The starting design was a 91-residue minibinder that lay against the bacterial sporulation protein YabP, pairing its second strand with a strand of the target and resting its second helix on the adjoining surface.

Target sequence: MAYEEKEKLKPASKPHSVSMDDRCRLNVTGVDDVESFDEATVVMNTSQGNLIVRGSGLHIGKISLDVGEIKVEGMITDLSYEEKAHTGGFWSRLFG

Starting binder sequence: HNPKKAKAEQIQALKAEVSKDGKEIVLEFPPVHIEPENYGKFNMIFRKYLRKLKAIQAELKKTGDVKKAEADLEKATQEYKKAMFDLLAQQ

The predicted pose of the binder on its target:
Amino acid sequence: MAYEEKEKLKPASKPHSVSMDDRCRLNVTGVDDVESFDEATVVMNTSQGNLIVRGSGLHIGKISLDVGEIKVEGMITDLSYEEKAHTGGFWSRLFG
Amino acid sequence: HNPKKAKAEQIQALKAEVSKDGKEIVLEFPPVHIEPENYGKFNMIFRKYLRKLKAIQAELKKTGDVKKAEADLEKATQEYKKAMFDLLAQQ
């Protein structure tokens, strides 16, 4: 009974935060990987799922690799999350 | 005005350094325009670079060998810059 709460369903690890100034400077922590980026879209894998940033003139200004912190600059129009369960968590939802 | 020179200057503006305390790799990226038909190639180049840097970061954390990390980082960064230059020259 207690064992079920210790396992796969508990997100581990890094705190994730997002802060945004003036819709043009975004700071993201808890980033495990950057899946893709271009001037319209930045996709980051985070401890809380894939964060999708949309806008124009977007670029990653800075990455700090140990702490997993990323600074994104540009005009930001949309922030959304895609659950890891769509791909990475897919199996756990089907079987668990 | 030379468009090829401008692309080279954008790519060369990439900074990849070990932090002052010797513990962390930090990247500063120049803005780069990628045509939509080249997103796949760009993402391959970019993700390959990040994988190399994550491995260098892990070794730096394990060994504390800043000089080795700086040498490995420089090599990986030059490989990335060359791949990006070739990609941008095609578009």

Binder Ile25, Leu27 and Phe29 formed backbone hydrogen bonds with target Leu65, Ile63 and Gly61, respectively. The binder helix set Phe42, Phe46, Leu50 and Leu53 against a hydrophobic patch made of target Val34, Phe37, Ile63 and Leu65. Around this patch, binder Arg47 and Lys54 formed salt bridges with target Asp33, as did binder Lys61 with target Asp66.

All structures and binding effects here were computed, and experiments might show otherwise. Each variant carried one substitution in the binder and was compared with the reference, the best design up to that point.

Q57N shortened a helix glutamine that lay against target Leu65 and Asp66. After this substitution, the binder was predicted to bind more loosely. Asn57 still met Leu65 but no longer reached Asp66, and binder Glu24 and Val26 lost contact with target Ser64. Since the amide was preserved, the length of glutamine probably mattered.

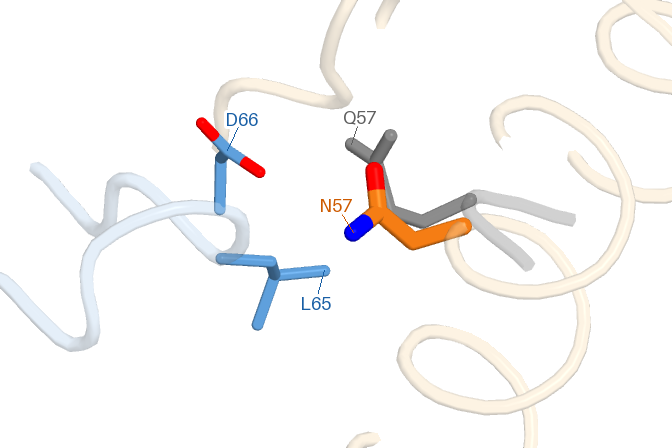
Q57N beside target Leu65 and Asp66, with the old side chain in gray, the new one in orange and target residues in blue. The close-ups each come from a single predicted structure, whose polar contacts are dashed; the text follows the consensus of the predictions, so the two can differ.

N43H placed an imidazole ring where a helix asparagine had rested on target Ser36. The predicted consequence was weaker binding. His43 kept that contact, while binder Val26 lost touch with target Ser64. The ring may have fitted less well than the small amide, although the local contacts did not show why.

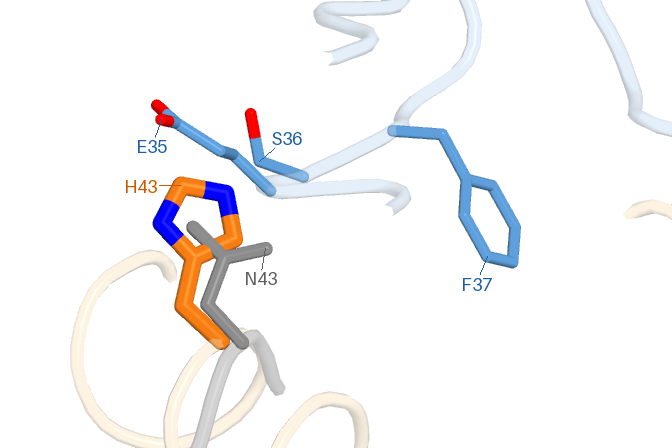
N43H with target Glu35, Ser36 and Phe37.

V26G removed a strand side chain that sat against target Lys62 and Ser64. In the prediction, it impaired binding severely. Gly26 only grazed target Ile63, and binder Glu24 lost its hydrogen bonds to the backbone of target Asp66 and Val67. Valine favors an extended backbone whereas glycine is flexible, so the substitution probably loosened the paired strand as well as removing packing.

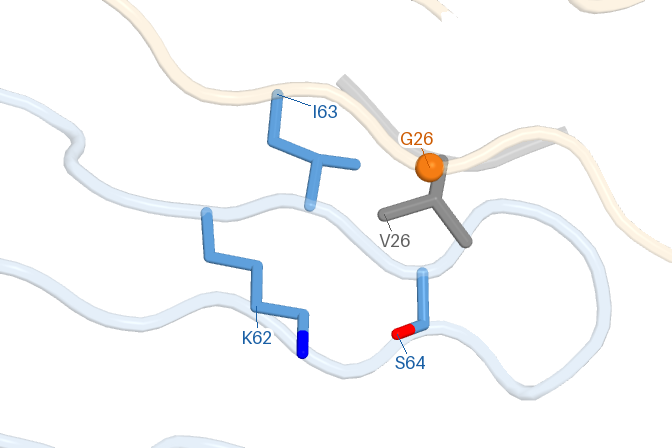
V26G with target Lys62, Ile63 and Ser64.

K54E reversed the charge of a helix lysine that paired with target Asp33 and hydrogen-bonded to the backbone of target Asp32. The computed verdict was worse binding. Glu54 made neither interaction and brought its negative charge close to Asp33. Binder Arg51 formed a salt bridge with that aspartate, apparently without making up for the repulsion.

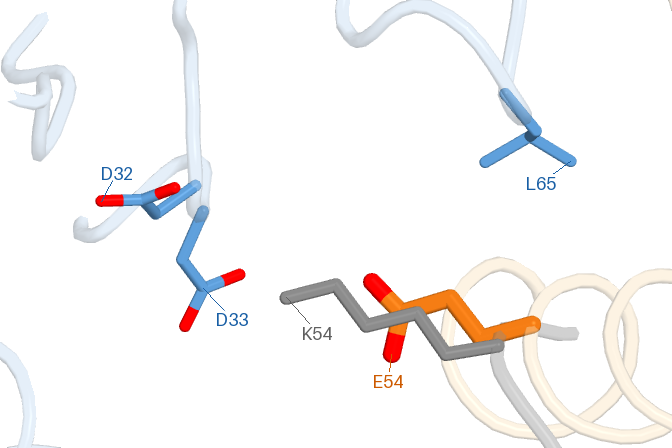
K54E near target Asp32, Asp33 and Leu65.

K61Y exchanged the helix lysine that paired with target Asp66 for a neutral aromatic residue. The variant was predicted to be a far worse binder of YabP than the reference. Tyr61 hydrogen-bonded to Asp66, but the salt bridge was gone, and binder Glu24 lost its bonds to the target backbone while lying close to the Asp66 carboxylate. A positive charge here may have helped these acidic groups to coexist.

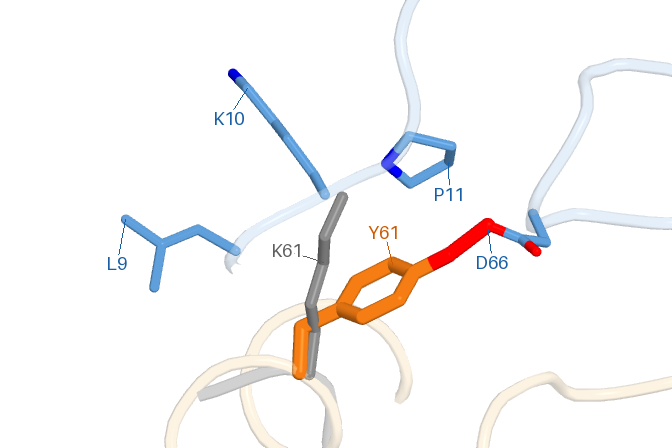
K61Y with target Leu9, Lys10, Pro11 and Asp66, the earlier binder superposed on the new pose.

Y39F took the hydroxyl from a helix tyrosine that leaned on target Asp38. The modelled interaction kept roughly the strength of the reference, and the substitution was not carried forward. Phe39 made the same contact, suggesting that the ring supplied most of what this position contributed.

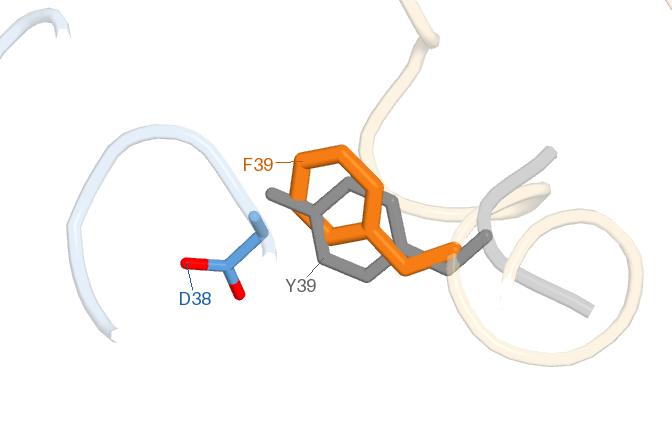
Y39F beside target Asp38.

L50K introduced a charge at a helix position where leucine had nestled against target Val34 and Ile63. After this substitution, the binder was expected to bind far more loosely. No reliable pose was obtained, so the new contacts could not be assigned. A plausible cause was the cost of burying a charged amine in the hydrophobic patch.

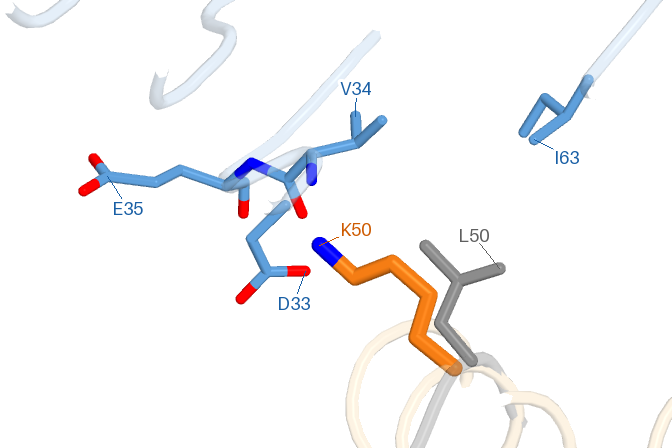
L50K superposed on the earlier design's pose, with target Asp33, Val34, Glu35 and Ile63.

N43T put a β-branched residue in place of the helix asparagine next to target Ser36. Its computed effect was to weaken binding. Thr43 still touched Ser36, but binder Glu24 lost its hydrogen bond to target Val67, and binder Val26 its contact with target Ser64. Threonine's polar group has a shorter reach and may have been a poor stand-in for the amide.

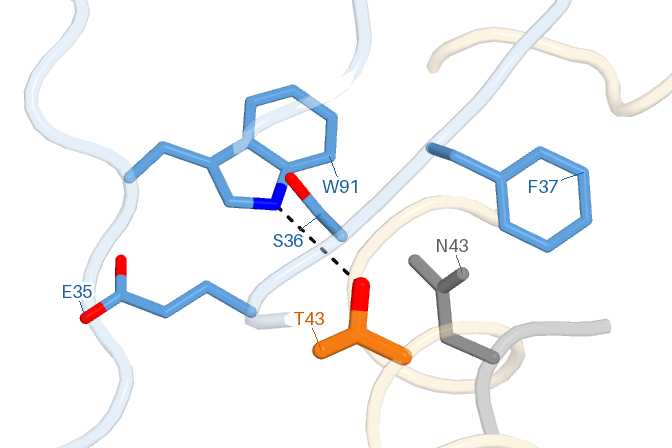
N43T with target Glu35, Ser36, Phe37 and Trp91.

E24L replaced a loop glutamate that contacted target Ser64 and Asp66 and hydrogen-bonded to the backbone of target Asp66 and Val67. It was predicted to impair binding. Leu24 retained only the packing against Asp66, and binder Val26 came away from target Lys62 and Ser64. The branched, nonpolar side chain could not make the hydrogen bonds and may also have disturbed the neighboring strand.

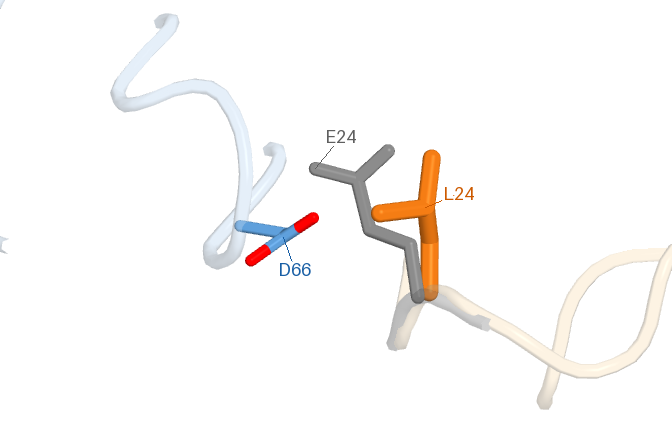
E24L beside target Asp66, the earlier binder superposed on the new pose.

K54Q put a neutral amide in place of the helix lysine that engaged target Asp33 and the backbone of target Asp32. The prediction was for better binding, and this variant replaced the starting design as the reference. Gln54 gave up both polar contacts and settled against target Leu65. Taken with K54E, this suggested that the position did not need a positive charge but suffered from a negative one, glutamine being able to pack without repelling Asp33.

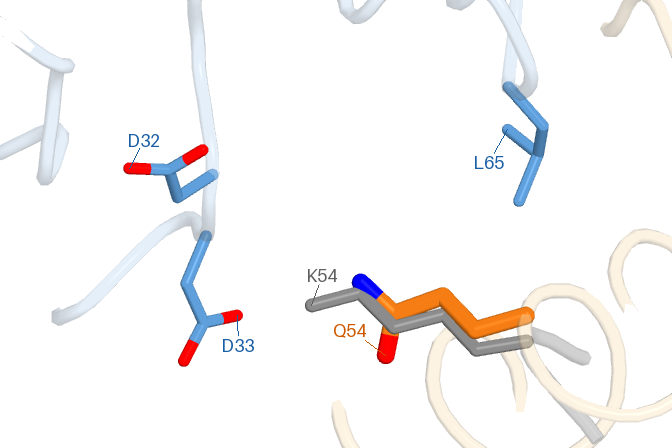
K54Q near target Asp32, Asp33 and Leu65.

N43W brought a bulky indole to helix position 43, where the asparagine of the new reference touched target Ser36 and hydrogen-bonded to the backbone of target Phe37. The variant was modelled as a much poorer binder than the reference. Trp43 spread across target Val34, Glu35 and Ser36 but lacked the hydrogen bond. Broader contact apparently could not replace a small, well-placed polar group.

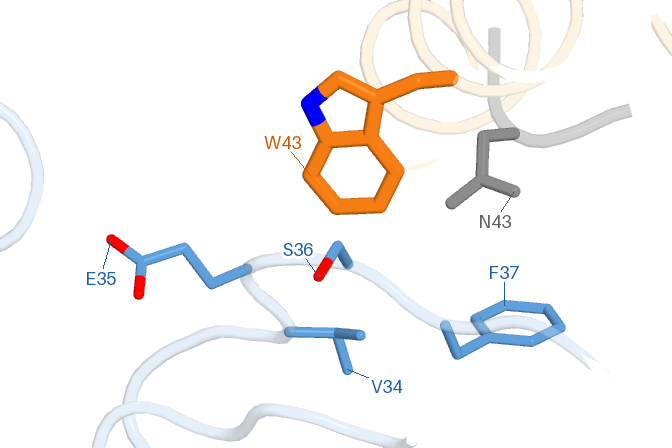
N43W with target Val34, Glu35, Ser36 and Phe37.

N43T was then made in the Gln54 background, replacing the same asparagine at target Ser36 and Phe37. The predicted interaction lost a great deal of strength against the reference. Thr43 merely brushed target Glu35 and Ser36 and made no bond to Phe37. The penalty may have been larger than before because the asparagine now had a hydrogen bond to lose.

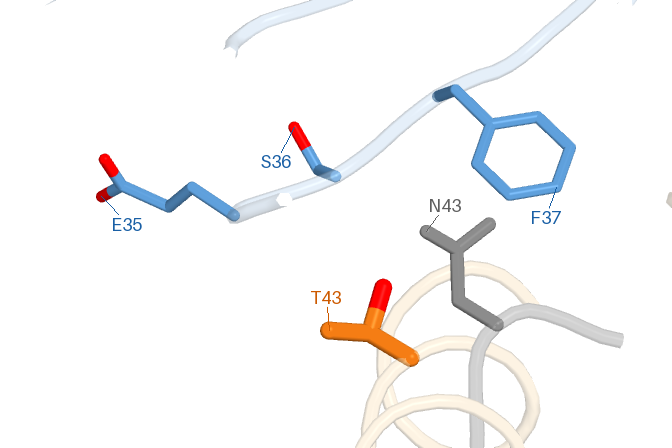
N43T with target Glu35, Ser36 and Phe37.

F42A cut a helix phenylalanine that lay against target Phe37 back to a methyl group. After this substitution, the binder was predicted to bind more tightly, and the variant became the reference. Ala42 made only slight contact with Phe37, so its own contacts did not explain the gain. Alanine favors helices, and removing the ring may also have let neighboring residues fit more closely around Phe37.

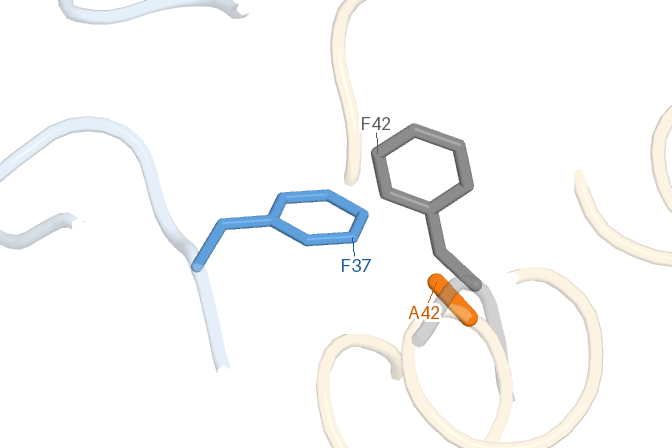
F42A beside target Phe37.

F29M put a flexible side chain in place of a strand phenylalanine that covered target Ile60, Gly61 and Ile63 and shared a backbone hydrogen bond with Gly61. Predicted binding held about level, and the reference was retained. Met29 kept the backbone bond and the packing on Ile60, while binder Asn43 stopped packing against target Phe37. Strand pairing and a hydrophobic contact with Ile60 seemed to be enough here.

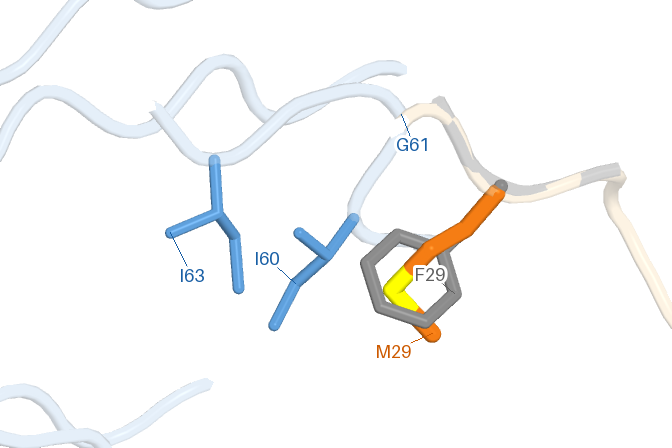
F29M with target Ile60, Gly61 and Ile63.

A42T enlarged the helix alanine that just reached target Phe37. In the computation, it impaired binding. Thr42 found no consistent partner on the target, and binder Asn43 lost its packing against Phe37. Threonine suits helices less well than alanine does, and the earlier result with phenylalanine also pointed to a preference for a small residue here.

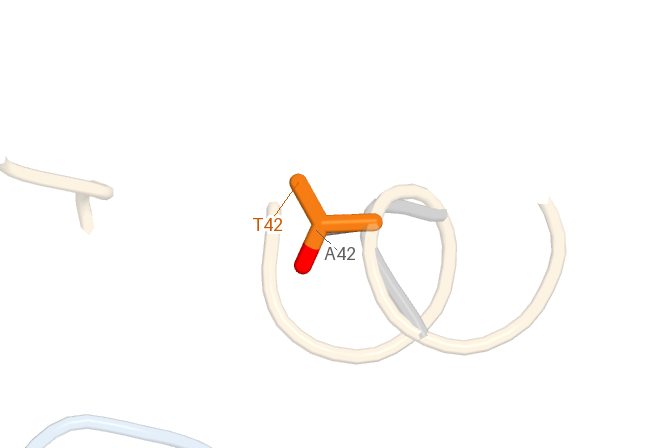
A42T, the earlier binder superposed on the new pose, with no target residue near enough to be drawn.

Y39L substituted an aliphatic residue for the helix tyrosine, which by now touched target Phe37 and Asp38 and hydrogen-bonded to the backbone of target Glu39. The computed verdict was weaker binding. Leu39 reached only Asp38. Because phenylalanine had been tolerated, albeit in an earlier background, loss of the ring was a likelier cause than loss of the hydroxyl.

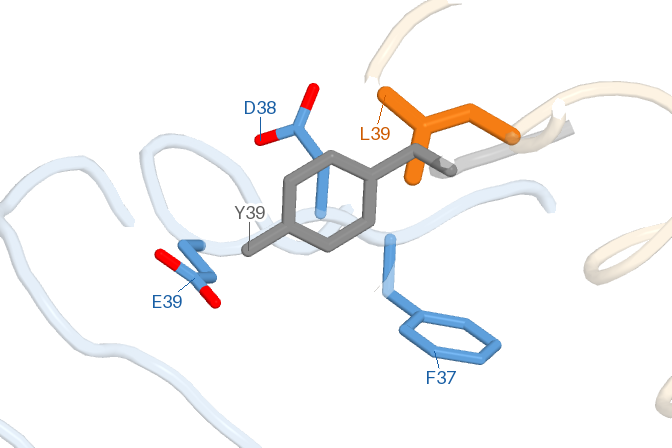
Y39L with target Phe37, Asp38 and Glu39.

I34G stripped the side chain from a binder loop isoleucine that made only glancing contact with target Phe37 and Glu39. The variant was predicted to be a far worse binder than the reference. Gly34 scarcely met Glu39, binder Pro36 came to rest on that residue, and binder Asn43 lost its packing on Phe37. Since so little direct contact was at stake, the isoleucine probably served to hold the loop ahead of the helix in shape.

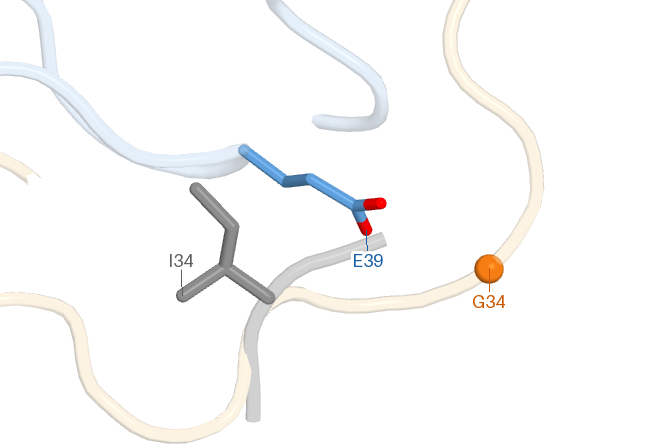
I34G near target Glu39, the earlier binder superposed on the new pose.

L27V shortened a strand leucine that met target Ile63 through both its side chain and a backbone hydrogen bond. The modelled interaction gained strength, and this variant became the reference. Val27 kept only the backbone bond, but binder Glu28 now touched target Lys62, and binder Phe46 reached target Ile60. The smaller, β-branched residue may have steadied the strand and allowed its neighbors to approach the target.

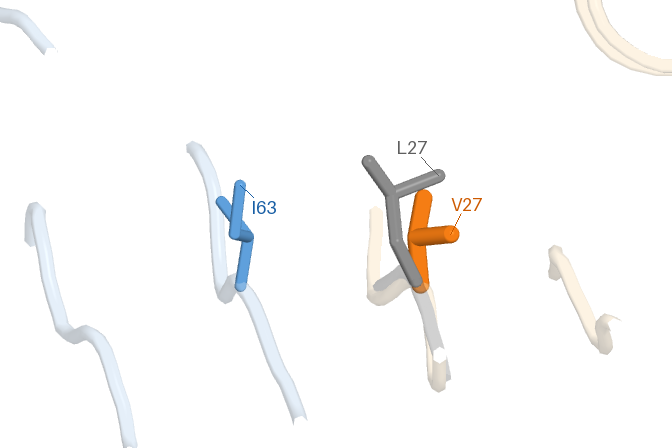
L27V beside target Ile63.

E24M put an unbranched, nonpolar side chain in place of the loop glutamate that lay on target Ser64 and Asp66 and bonded to the backbone of target Asp66 and Val67. After this substitution, the binder was expected to bind much as before, and glutamate was kept. Met24 lost the hydrogen bonds but preserved both packing contacts. The contrast with leucine, though tested in a different background, suggested that reaching Ser64 mattered more than the hydrogen bonds did.

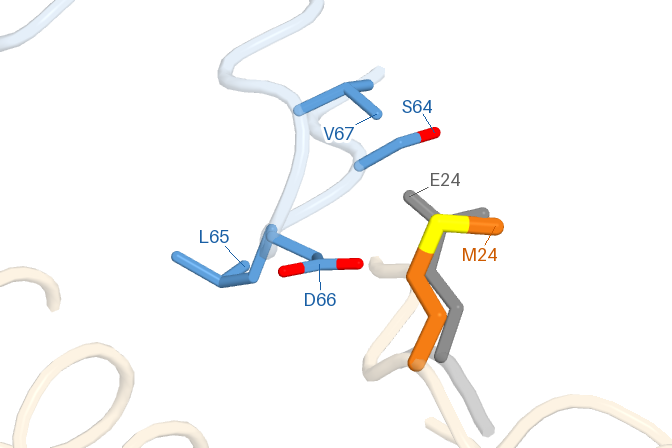
E24M with target Ser64, Leu65, Asp66 and Val67.

The best design overall combined K54Q, F42A and L27V. It was predicted to bind far better than the starting design, and its interface was modelled with confidence.

Final binder sequence: HNPKKAKAEQIQALKAEVSKDGKEIVVEFPPVHIEPENYGKANMIFRKYLRKLQAIQAELKKTGDVKKAEADLEKATQEYKKAMFDLLAQQ

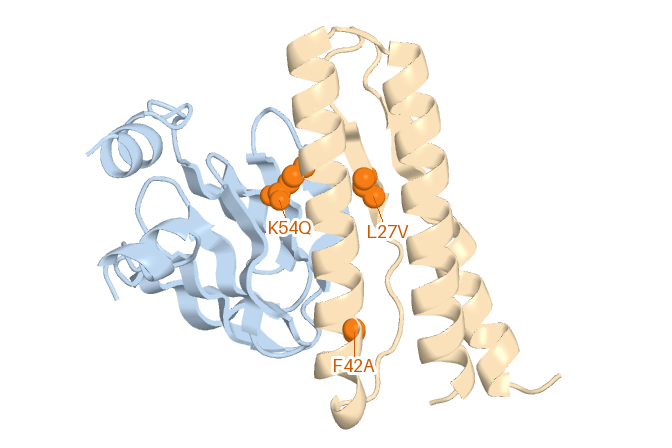
The whole final complex, with the target in pale blue, the binder in pale orange and the side chains changed by L27V, F42A and K54Q as orange spheres.

Against this face of YabP, the predictions favored a binder strand whose positions 25, 27 and 29 paired with the backbone of target Leu65, Ile63 and Gly61. Strand-forming valine suited binder positions 26 and 27, and either phenylalanine or methionine could cover target Ile60 from position 29. In the binder's flanking loops, position 24 did best with a long side chain able to reach target Ser64, and isoleucine was strongly preferred to glycine at position 34.

On the binder helix, the predictions favored hydrophobic Phe46, Leu50 and Leu53 over the target's nonpolar patch, although of these only Leu50 was varied. They also favored an aromatic ring at position 39, a small alanine at 42 and an asparagine at 43 to bond with the backbone of target Phe37. At the acidic rim, binder Arg47 and Arg51 paired with target Asp33, and binder Lys61 with target Asp66. Glutamine suited position 54, where in the final complex it bonded to the backbone of target Asp32, and position 57, where it spanned target Leu65 and Asp66. The binder changes that the predictions counselled against were glycine at 26 or 34, a charge in the hydrophobic patch, an acid facing target Asp33, a ring or β-branch at 43, and loss of the positive charge at 61.